The binder covers a surface of the target, an FeS cluster biogenesis domain-containing protein, made mostly of loops, with some helix and strand. Aromatic rings and methionines lie there among acidic side chains. All structures and binding effects described here are predicted by computation, not measured.

Target sequence: MQIHFDEGATEKIQPHLGDDKKLLLTFEDGVGPYSQHAMIHMQVQFSLNVVKASDPATDYDTEIDSNLGPILIKGYSQEDLNAHMNVHFNKTLNTLVLSGDGGDIDTNMGFIDFTEANGVRNNPAR

Starting minibinder, 90 residues: SILTKKQLQILGHKMYKVLRNTFKKYGITKFSEEQIELFMNFMAAFNEEEMELEVLMEILEEFLEKLRKLFPEEVVDEIARRARGVMREN

Predicted structure:
């Protein structure tokens, strides 16, 4: 299972990467520490996440290859993915598009760098 | 029997799909804050480290009872049927 990030997507994502970081592909089902509020829309949706290498990711038990390095996923989310995938940056809509062997998977994939916020800190109100 | 963290996560994913697919079937695409809070509280059960299956079944039945106050009976009946099916297949 492989993901290729095109030049536009690479330009958006690569500045967030580093040896002290890891890259996650999160199915937004409300399960795990990095999947919140996906229930609001109840659609198949993915987000690409940057977290510290030291941040917890025990739920992300499967690794996939990419031209930006390894990406961790929740293993059960493989049923919504393909063997060969691409991430394209759509300049007109300013969106990331995840596509696979059967066409588009998520035409508005999220991108969240949790290392810029206090990543695992919960807001106590709401 | 005791469900592990990984088993709870797989069940949570399946439960999310039951909700999503059933609401889509009935054309329900917008939710109130009360409805969203109910969903989030229910899904929190699947983020635990472990849980007795019997406890999770009680949580499901309480969730379904609350759903009947917020959604049409036909919709909740289908959610209940599908959700109970998921739990029996674990």
């Amino acid at each position: 299972m492989q993901i290729h990030f095109d030049e536009g997507a690479t330009e958006k994502i690569q500045p967030h990467l580093g040896d002290d970081k890891k890259l996650l592909l999160t199915f937004e089902d409300g399960v795990g520490p990095y999947s919140q509020h996906a229930m609001i829309h109840m659609q198949v949706q993915f987000s690409l996440n940057v977290v510290k290498a030291s941040d917890p990711a025990t739920d992300y038990d499967t690794e996939i290859d990419s031209n930006l390095g390894p990406i961790l996923i929740k293993g059960y989310s493989q049923e919504d993915l393909n063997a060969h995938m691409n991430v394209h940056f759509n300049k007109t809509l300013n969106t990331l598009v995840l596509s696979g062997d059967g066409g588009d998977i998520d035409t508005n994939m999220g991108f969240i760098d949790f290392t810029e916020a206090n990543g695992v800190r919960n807001n106590p109100a709401r | 029997s005791i469900l592990t963290k990984k088993q709870l996560q797989i069940l949570g994913h399946k439960m999310y799909k039951v909700l999503r697919n059933t609401f889509k079937k009935y054309g329900i695409t917008k939710f109130s804050e009360e409805q969203i809070e109910l969903f989030m509280n229910f899904m929190a059960a699947f983020n635990e480290e472990e849980m007795e299956l019997e406890v999770l079944m009680e949580i499901l039945e309480e969730f379904l009872e609350k759903l009947r106050k917020l959604f049409p009976e036909e919709v909740v009946d289908e959610i209940a049927r599908r959700a109970r099916g998921v739990m029996r297949e674990n």

Each design makes one or more swaps in the template, the best binder so far, and is compared with it. Residues belong to the binder unless identified as the target's.

True or false: the F23Y design is predicted to bind less tightly than the template.

Result: False; predicted binding is roughly equal. Either ring at this first-helix position rests against the target's M42, and the added hydroxyl finds no partner. F23 stays.

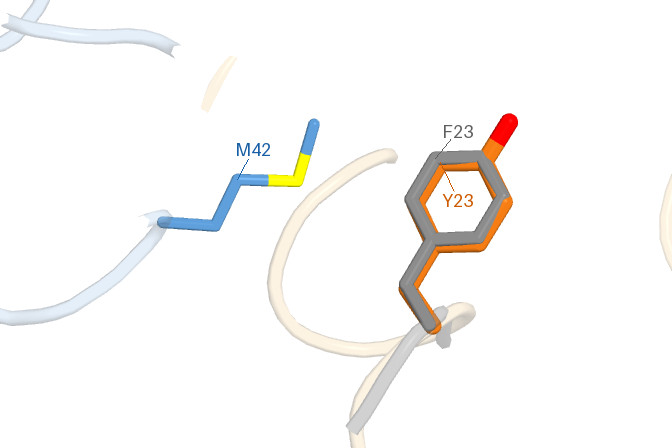
F23Y beside target M42, with the old side chain gray, the new one orange and target residues blue. Only one of the repeated predictions is pictured each time, with dashes for its possible hydrogen bonds; some don't hold up in repeat predictions, and the text doesn't count them.

Would the M40W design be a stronger or a weaker candidate for binding?

Result: Weaker, it seems. M40, in the second helix, has no consistent contact with the target, and with tryptophan the binder cannot be placed reliably. The bulky ring may be hard to accommodate.

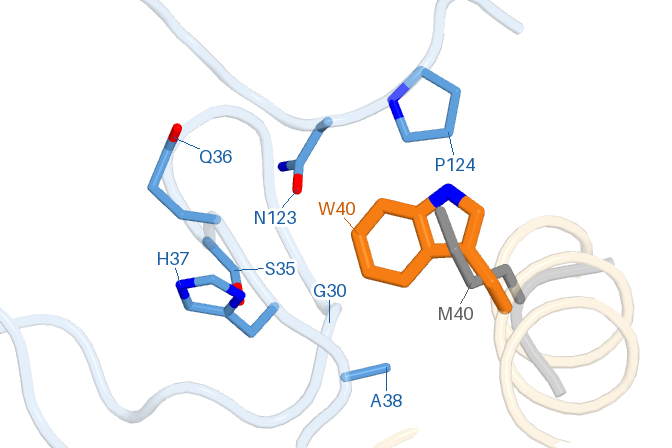
M40W with target G30, Q36, H37 and A38.

Is the predicted interaction likely to be reinforced by Y16P?

Result: No, likely undermined. Y16 lies against the target's F27, D29, M39 and M42 and hydrogen-bonds to the backbone of target Q43. Proline leaves the binding position uncertain, probably because it both removes that ring and disrupts the first helix.

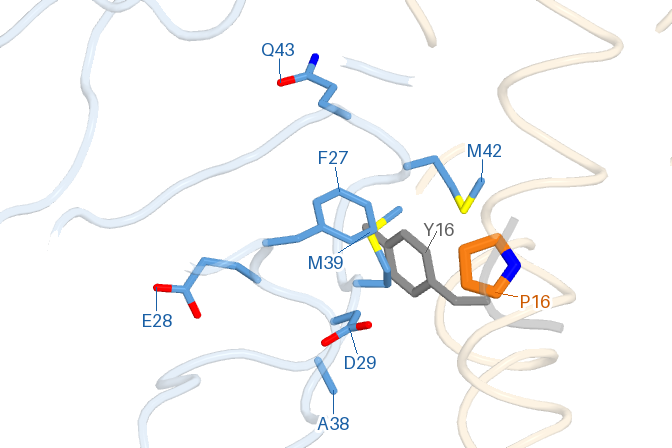
Y16P with target F27, D29, M39, M42 and Q43.

Pick the word for the R20P design's predicted binding: stronger or weaker?

Result: Weaker. R20 reaches from the first helix to the target's M42 and Q43, whereas the proline design finds no dependable fit. Proline lacks both that reach and the backbone NH that supports a helix.

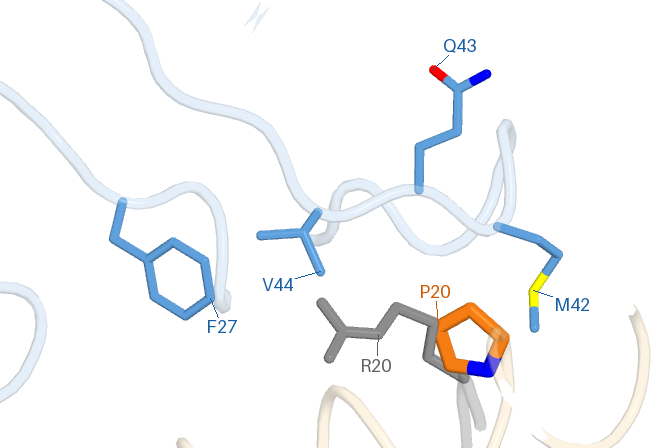
R20P with target M42, Q43 and V44.

True or false: F31M is expected to loosen binding.

Result: False; it is expected to tighten it. This residue, in the loop after the first helix, touches the target's M42 before and after. Y16 and F39 lose touch with target M42, and M43 with target M39, so the contacts do not explain the gain. F31M joins the template.

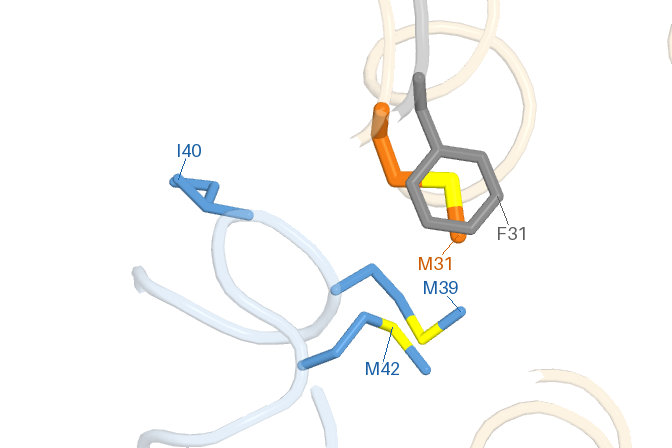
F31M with target M39, I40 and M42.

Does R20I make a stronger or a weaker candidate for binding?

Result: Weaker, it seems. In this template R20 leans on the target's M42 and Q45 and hydrogen-bonds to the latter; with isoleucine, no clear arrangement emerges. Like proline, it is short and has no side-chain donor, suggesting that arginine's length and polar tip matter.

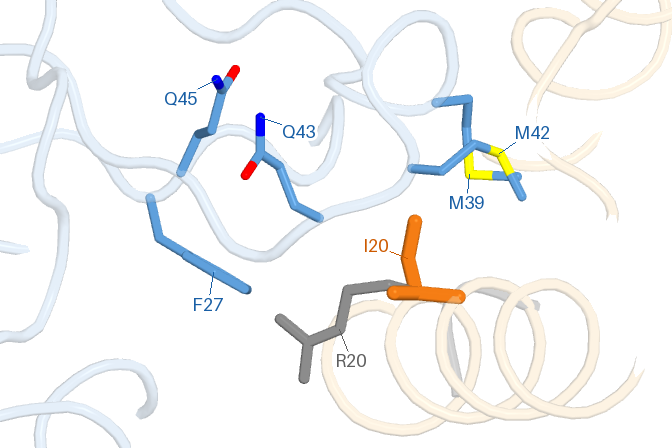
R20I with target M42, Q43 and Q45.

Is N47D likely to reinforce the modelled interaction?

Result: No, it likely undermines it badly. N47, in the second helix, hydrogen-bonds to the backbone of the target's G30 and G32. The aspartate design has no trustworthy placement, perhaps because it trades an amide donor for a negative charge facing an acidic surface.

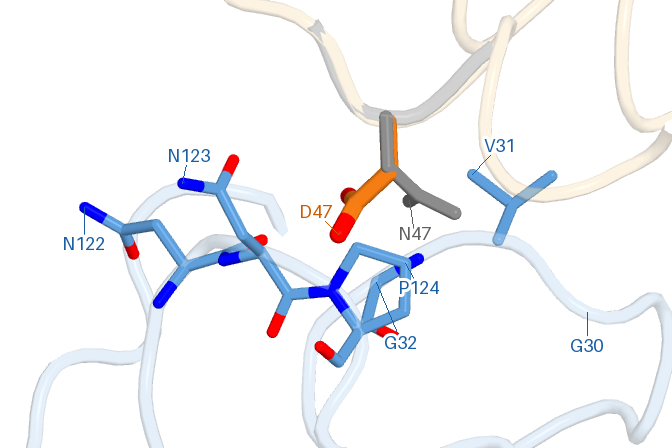
N47D, overlaid on the earlier design's pose, with target G30, V31 and G32.

Stronger or weaker: which describes the predicted binding of K5R+N47D?

Result: Stronger. In the first helix, K5 had only grazed the target's T58, but R5 forms a salt bridge with target D59. D47 touches the target's V31 and bonds to its G32 backbone, though it sits near the like charge of target D59. Since N47D alone fares so poorly, arginine appears to compensate, possibly by offsetting that repulsion. K5R is untested alone, and both swaps enter the template.

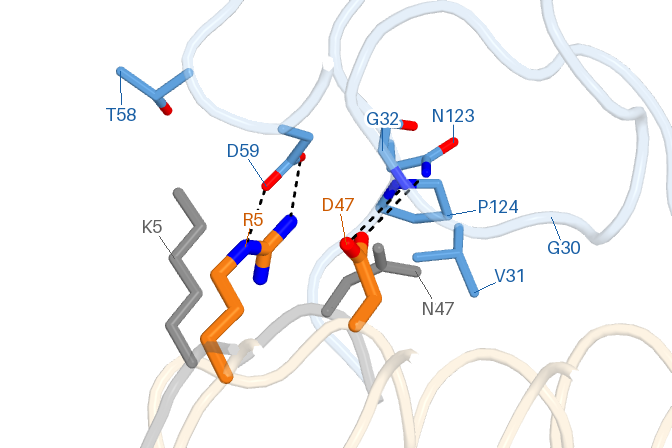
K5R+N47D with target V31, G32, T58 and D59.

True or false: the Y16W design is predicted to bind less tightly than the template.

Result: False; it is predicted to bind far more tightly. Tryptophan keeps tyrosine's contacts with the target's F27, D29 and M39 and also packs against its Q43 and V44. The hydrogen bond moves from the backbone of target Q43 to that of target A38.

Elsewhere, R20 bonds to the target's M42 backbone, the M31 backbone bonds to target H41, and M40 meets target G30. The larger ring seems to fill the site better and settle the surrounding interface. Y16W is carried forward.

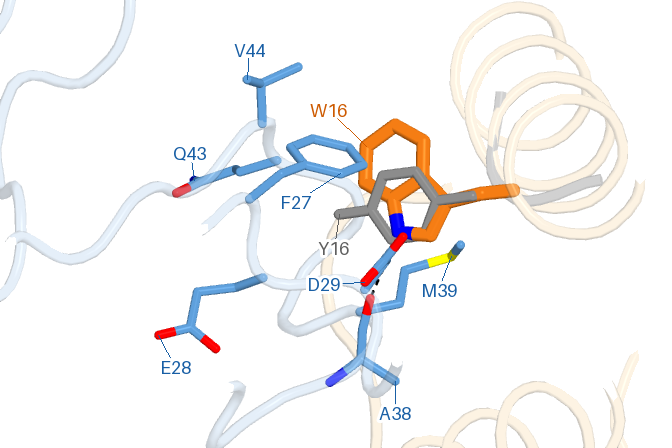
Y16W with target F27, D29, A38, M39, Q43 and V44.

Would K6M+M31K give a stronger or a weaker candidate for binding?

Result: Much weaker, it seems. M6, in the first helix, cannot form K6's salt bridge with the target's D61. K31 still touches target H41 and M42 but loses the backbone bond to the former, and W16 loses its bond to target A38. Either swap could be responsible.

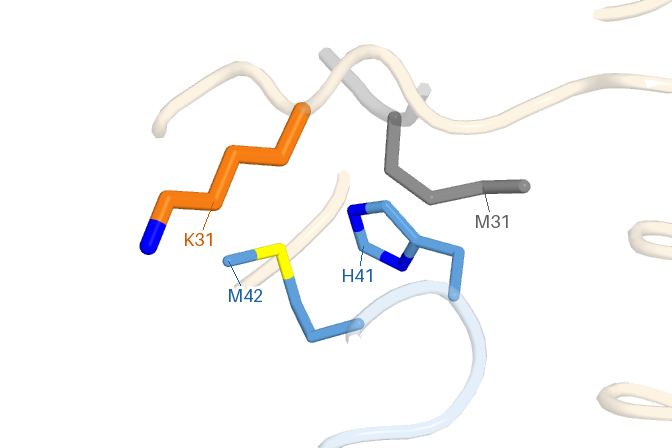
The M31K swap with target H41 and M42.

Is M31H likely to reinforce the predicted interaction?

Result: No, likely to undermine it. Histidine preserves the backbone bond and packing with the target's H41 but no longer touches target M42, while M40 parts from target G30. A shorter, polar ring may be a poor substitute for methionine's flexible, greasy chain.

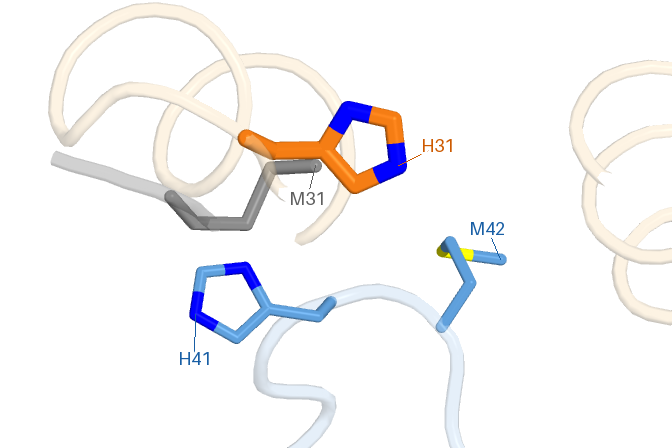
M31H with target H41 and M42.

Choose the word for predicted binding with M31F: stronger or weaker?

Result: Weaker, by a wide margin. The restored phenylalanine touches the target's H41 and M42, but the backbone bond to target H41 disappears. So do W16's bond to target A38 and K17's salt bridge with target D80. Hydrophobicity alone seems insufficient; the rigid ring may shift the binder's seating.

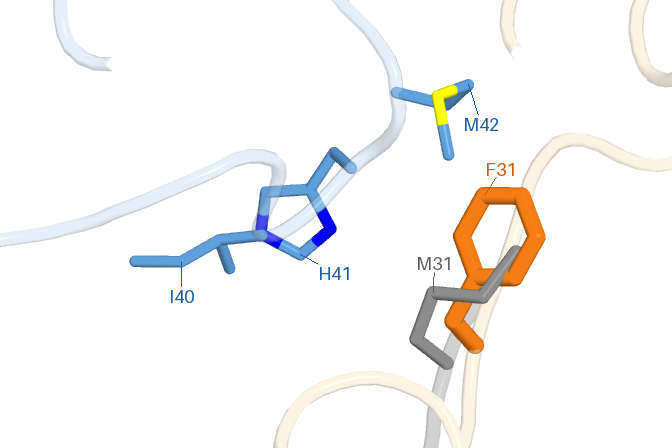
M31F with target I40, H41 and M42.

True or false: M31K alone is expected to loosen binding.

Result: True, and greatly. Lysine leaves the target's H41 and M42 for its I40, and W16 loses its hold on target D29, A38 and Q43. This swap is thus damaging even without K6M, plausibly because a charged tip suits methionine's niche poorly.

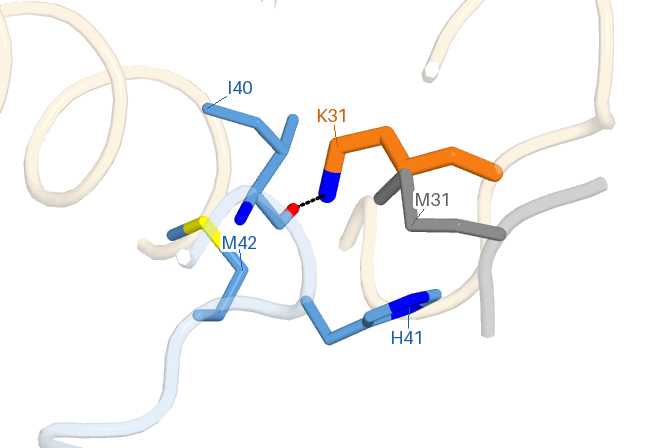
M31K with target I40, H41 and M42.

Would the K17Y design be a stronger or a weaker candidate for binding?

Result: Neither; it seems equivalent. K17, in the first helix, forms salt bridges with the target's E79 and D80. Tyrosine instead packs against target V44 and D80 and hydrogen-bonds to the latter, apparently an even trade. The template keeps K17.

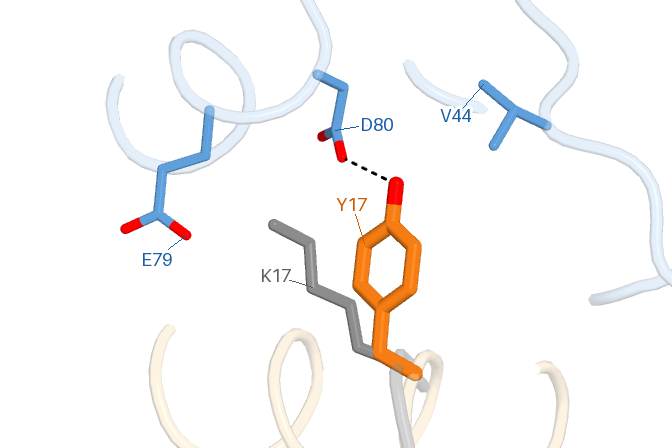
K17Y with target V44, E79 and D80.

Is the modelled interaction likely to be reinforced by M40T?

Result: No, likely undermined. M40 now nestles against the target's G30, H37 and A38, whereas threonine only brushes target A38. W16's bond to that alanine and K17's bridge to target D80 also go. Together with the earlier M40W, this suggests a need for length without bulk.

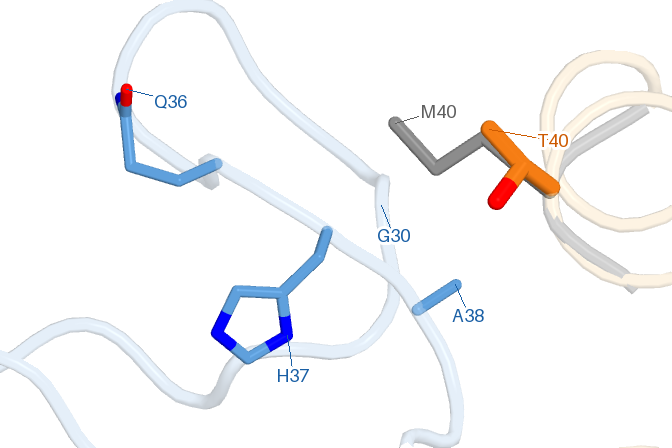
M40T with target G30, H37 and A38.

Pick the word for the L19K design's predicted binding: stronger or weaker?

Result: Far weaker. L19, in the first helix, sits against the target's M39, while lysine merely skims target M39, I40 and H41. W16 loses contact with target D29, A38 and Q43, despite a new salt bridge from D47 to target R126. Charge is probably unwelcome at this hydrophobic contact.

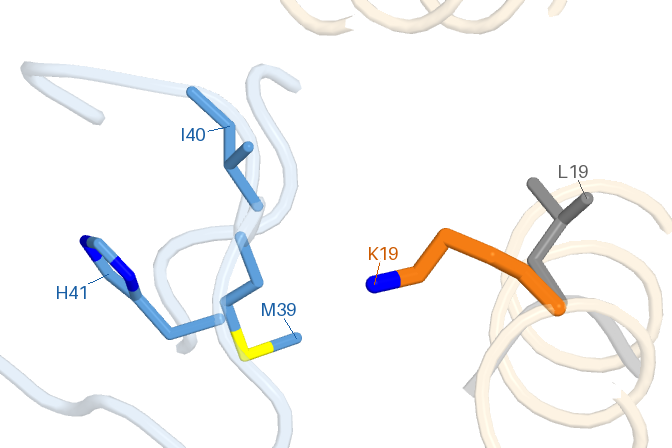
L19K with target M39, I40 and H41.

True or false: K30E+I36F is predicted to bind less tightly than the template.

Result: True. Loop residue 30 hardly engages the target either way, grazing target H41 as lysine and target M42 as glutamate. In the second helix, I36 scarcely reaches target M39, while F36 packs against target H37 and M39. However, M31 loses both its packing and its backbone bond with target H41. That may outweigh the added contact, though neither swap can be singled out.

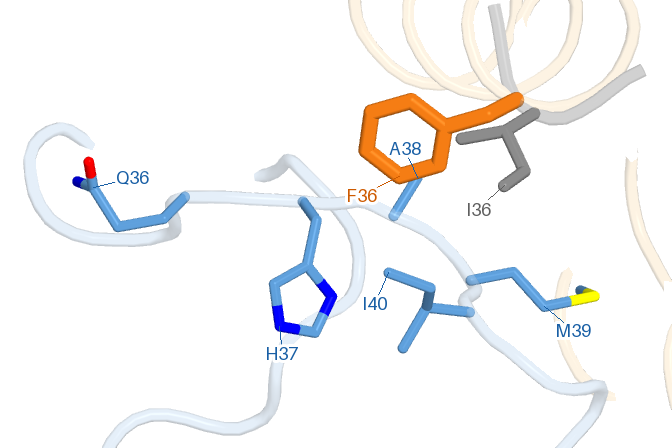
The I36F swap with target H37, A38 and M39.

Does H13K make a stronger or a weaker candidate for binding?

Result: Much weaker, it seems. H13, in the first helix, fits against the target's F27, Y76 and E79 and hydrogen-bonds to its D80. With lysine, the binder has no convincing placement. Positive charge might look suited to those acids, but the site appears to need a ring that both packs and hydrogen-bonds.

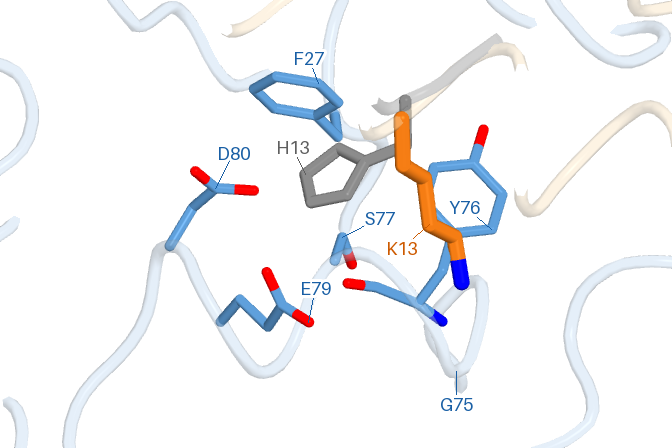
H13K, overlaid on the earlier design's pose, with target F27, Y76, E79 and D80.

The best design overall carries K5R+Y16W+F31M+N47D. It has a confidently modelled interface and is predicted to bind far better than the starting binder.

Final sequence: SILTRKQLQILGHKMWKVLRNTFKKYGITKMSEEQIELFMNFMAAFDEEEMELEVLMEILEEFLEKLRKLFPEEVVDEIARRARGVMREN

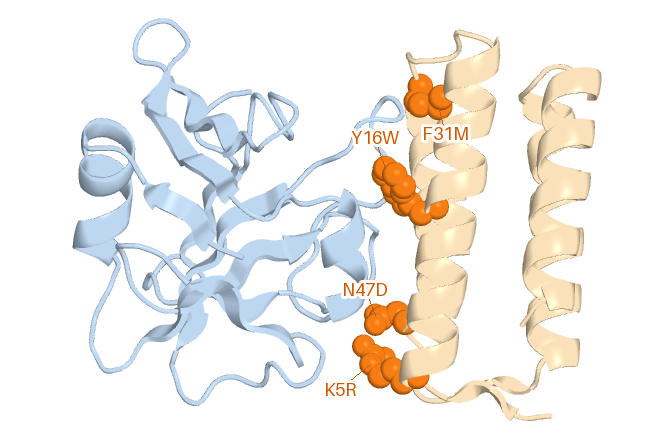
The final complex, with the target pale blue, the binder pale orange and side chains that differ from the start as orange spheres.

The predictions favor an interface centered on tryptophan at binder position 16, packed among the target's F27, M39 and V44 and bonded to its A38 backbone. Around it they favor histidine at 13 beside the target's aromatic rings, leucine at 19 and a long, polar arginine at 20. Flexible methionines suit position 31, against target H41 and M42, and position 40, against target G30, H37 and A38.

The target's acids are met by R5, K6 and K17, although tyrosine serves about equally at 17, as it does for phenylalanine at 23. Aspartate at 47 is favored only alongside R5. The predictions argue against proline at 16 or 20, isoleucine at 20, lysine at 13, 19 or 31, rings at 31, and either tryptophan or threonine at 40.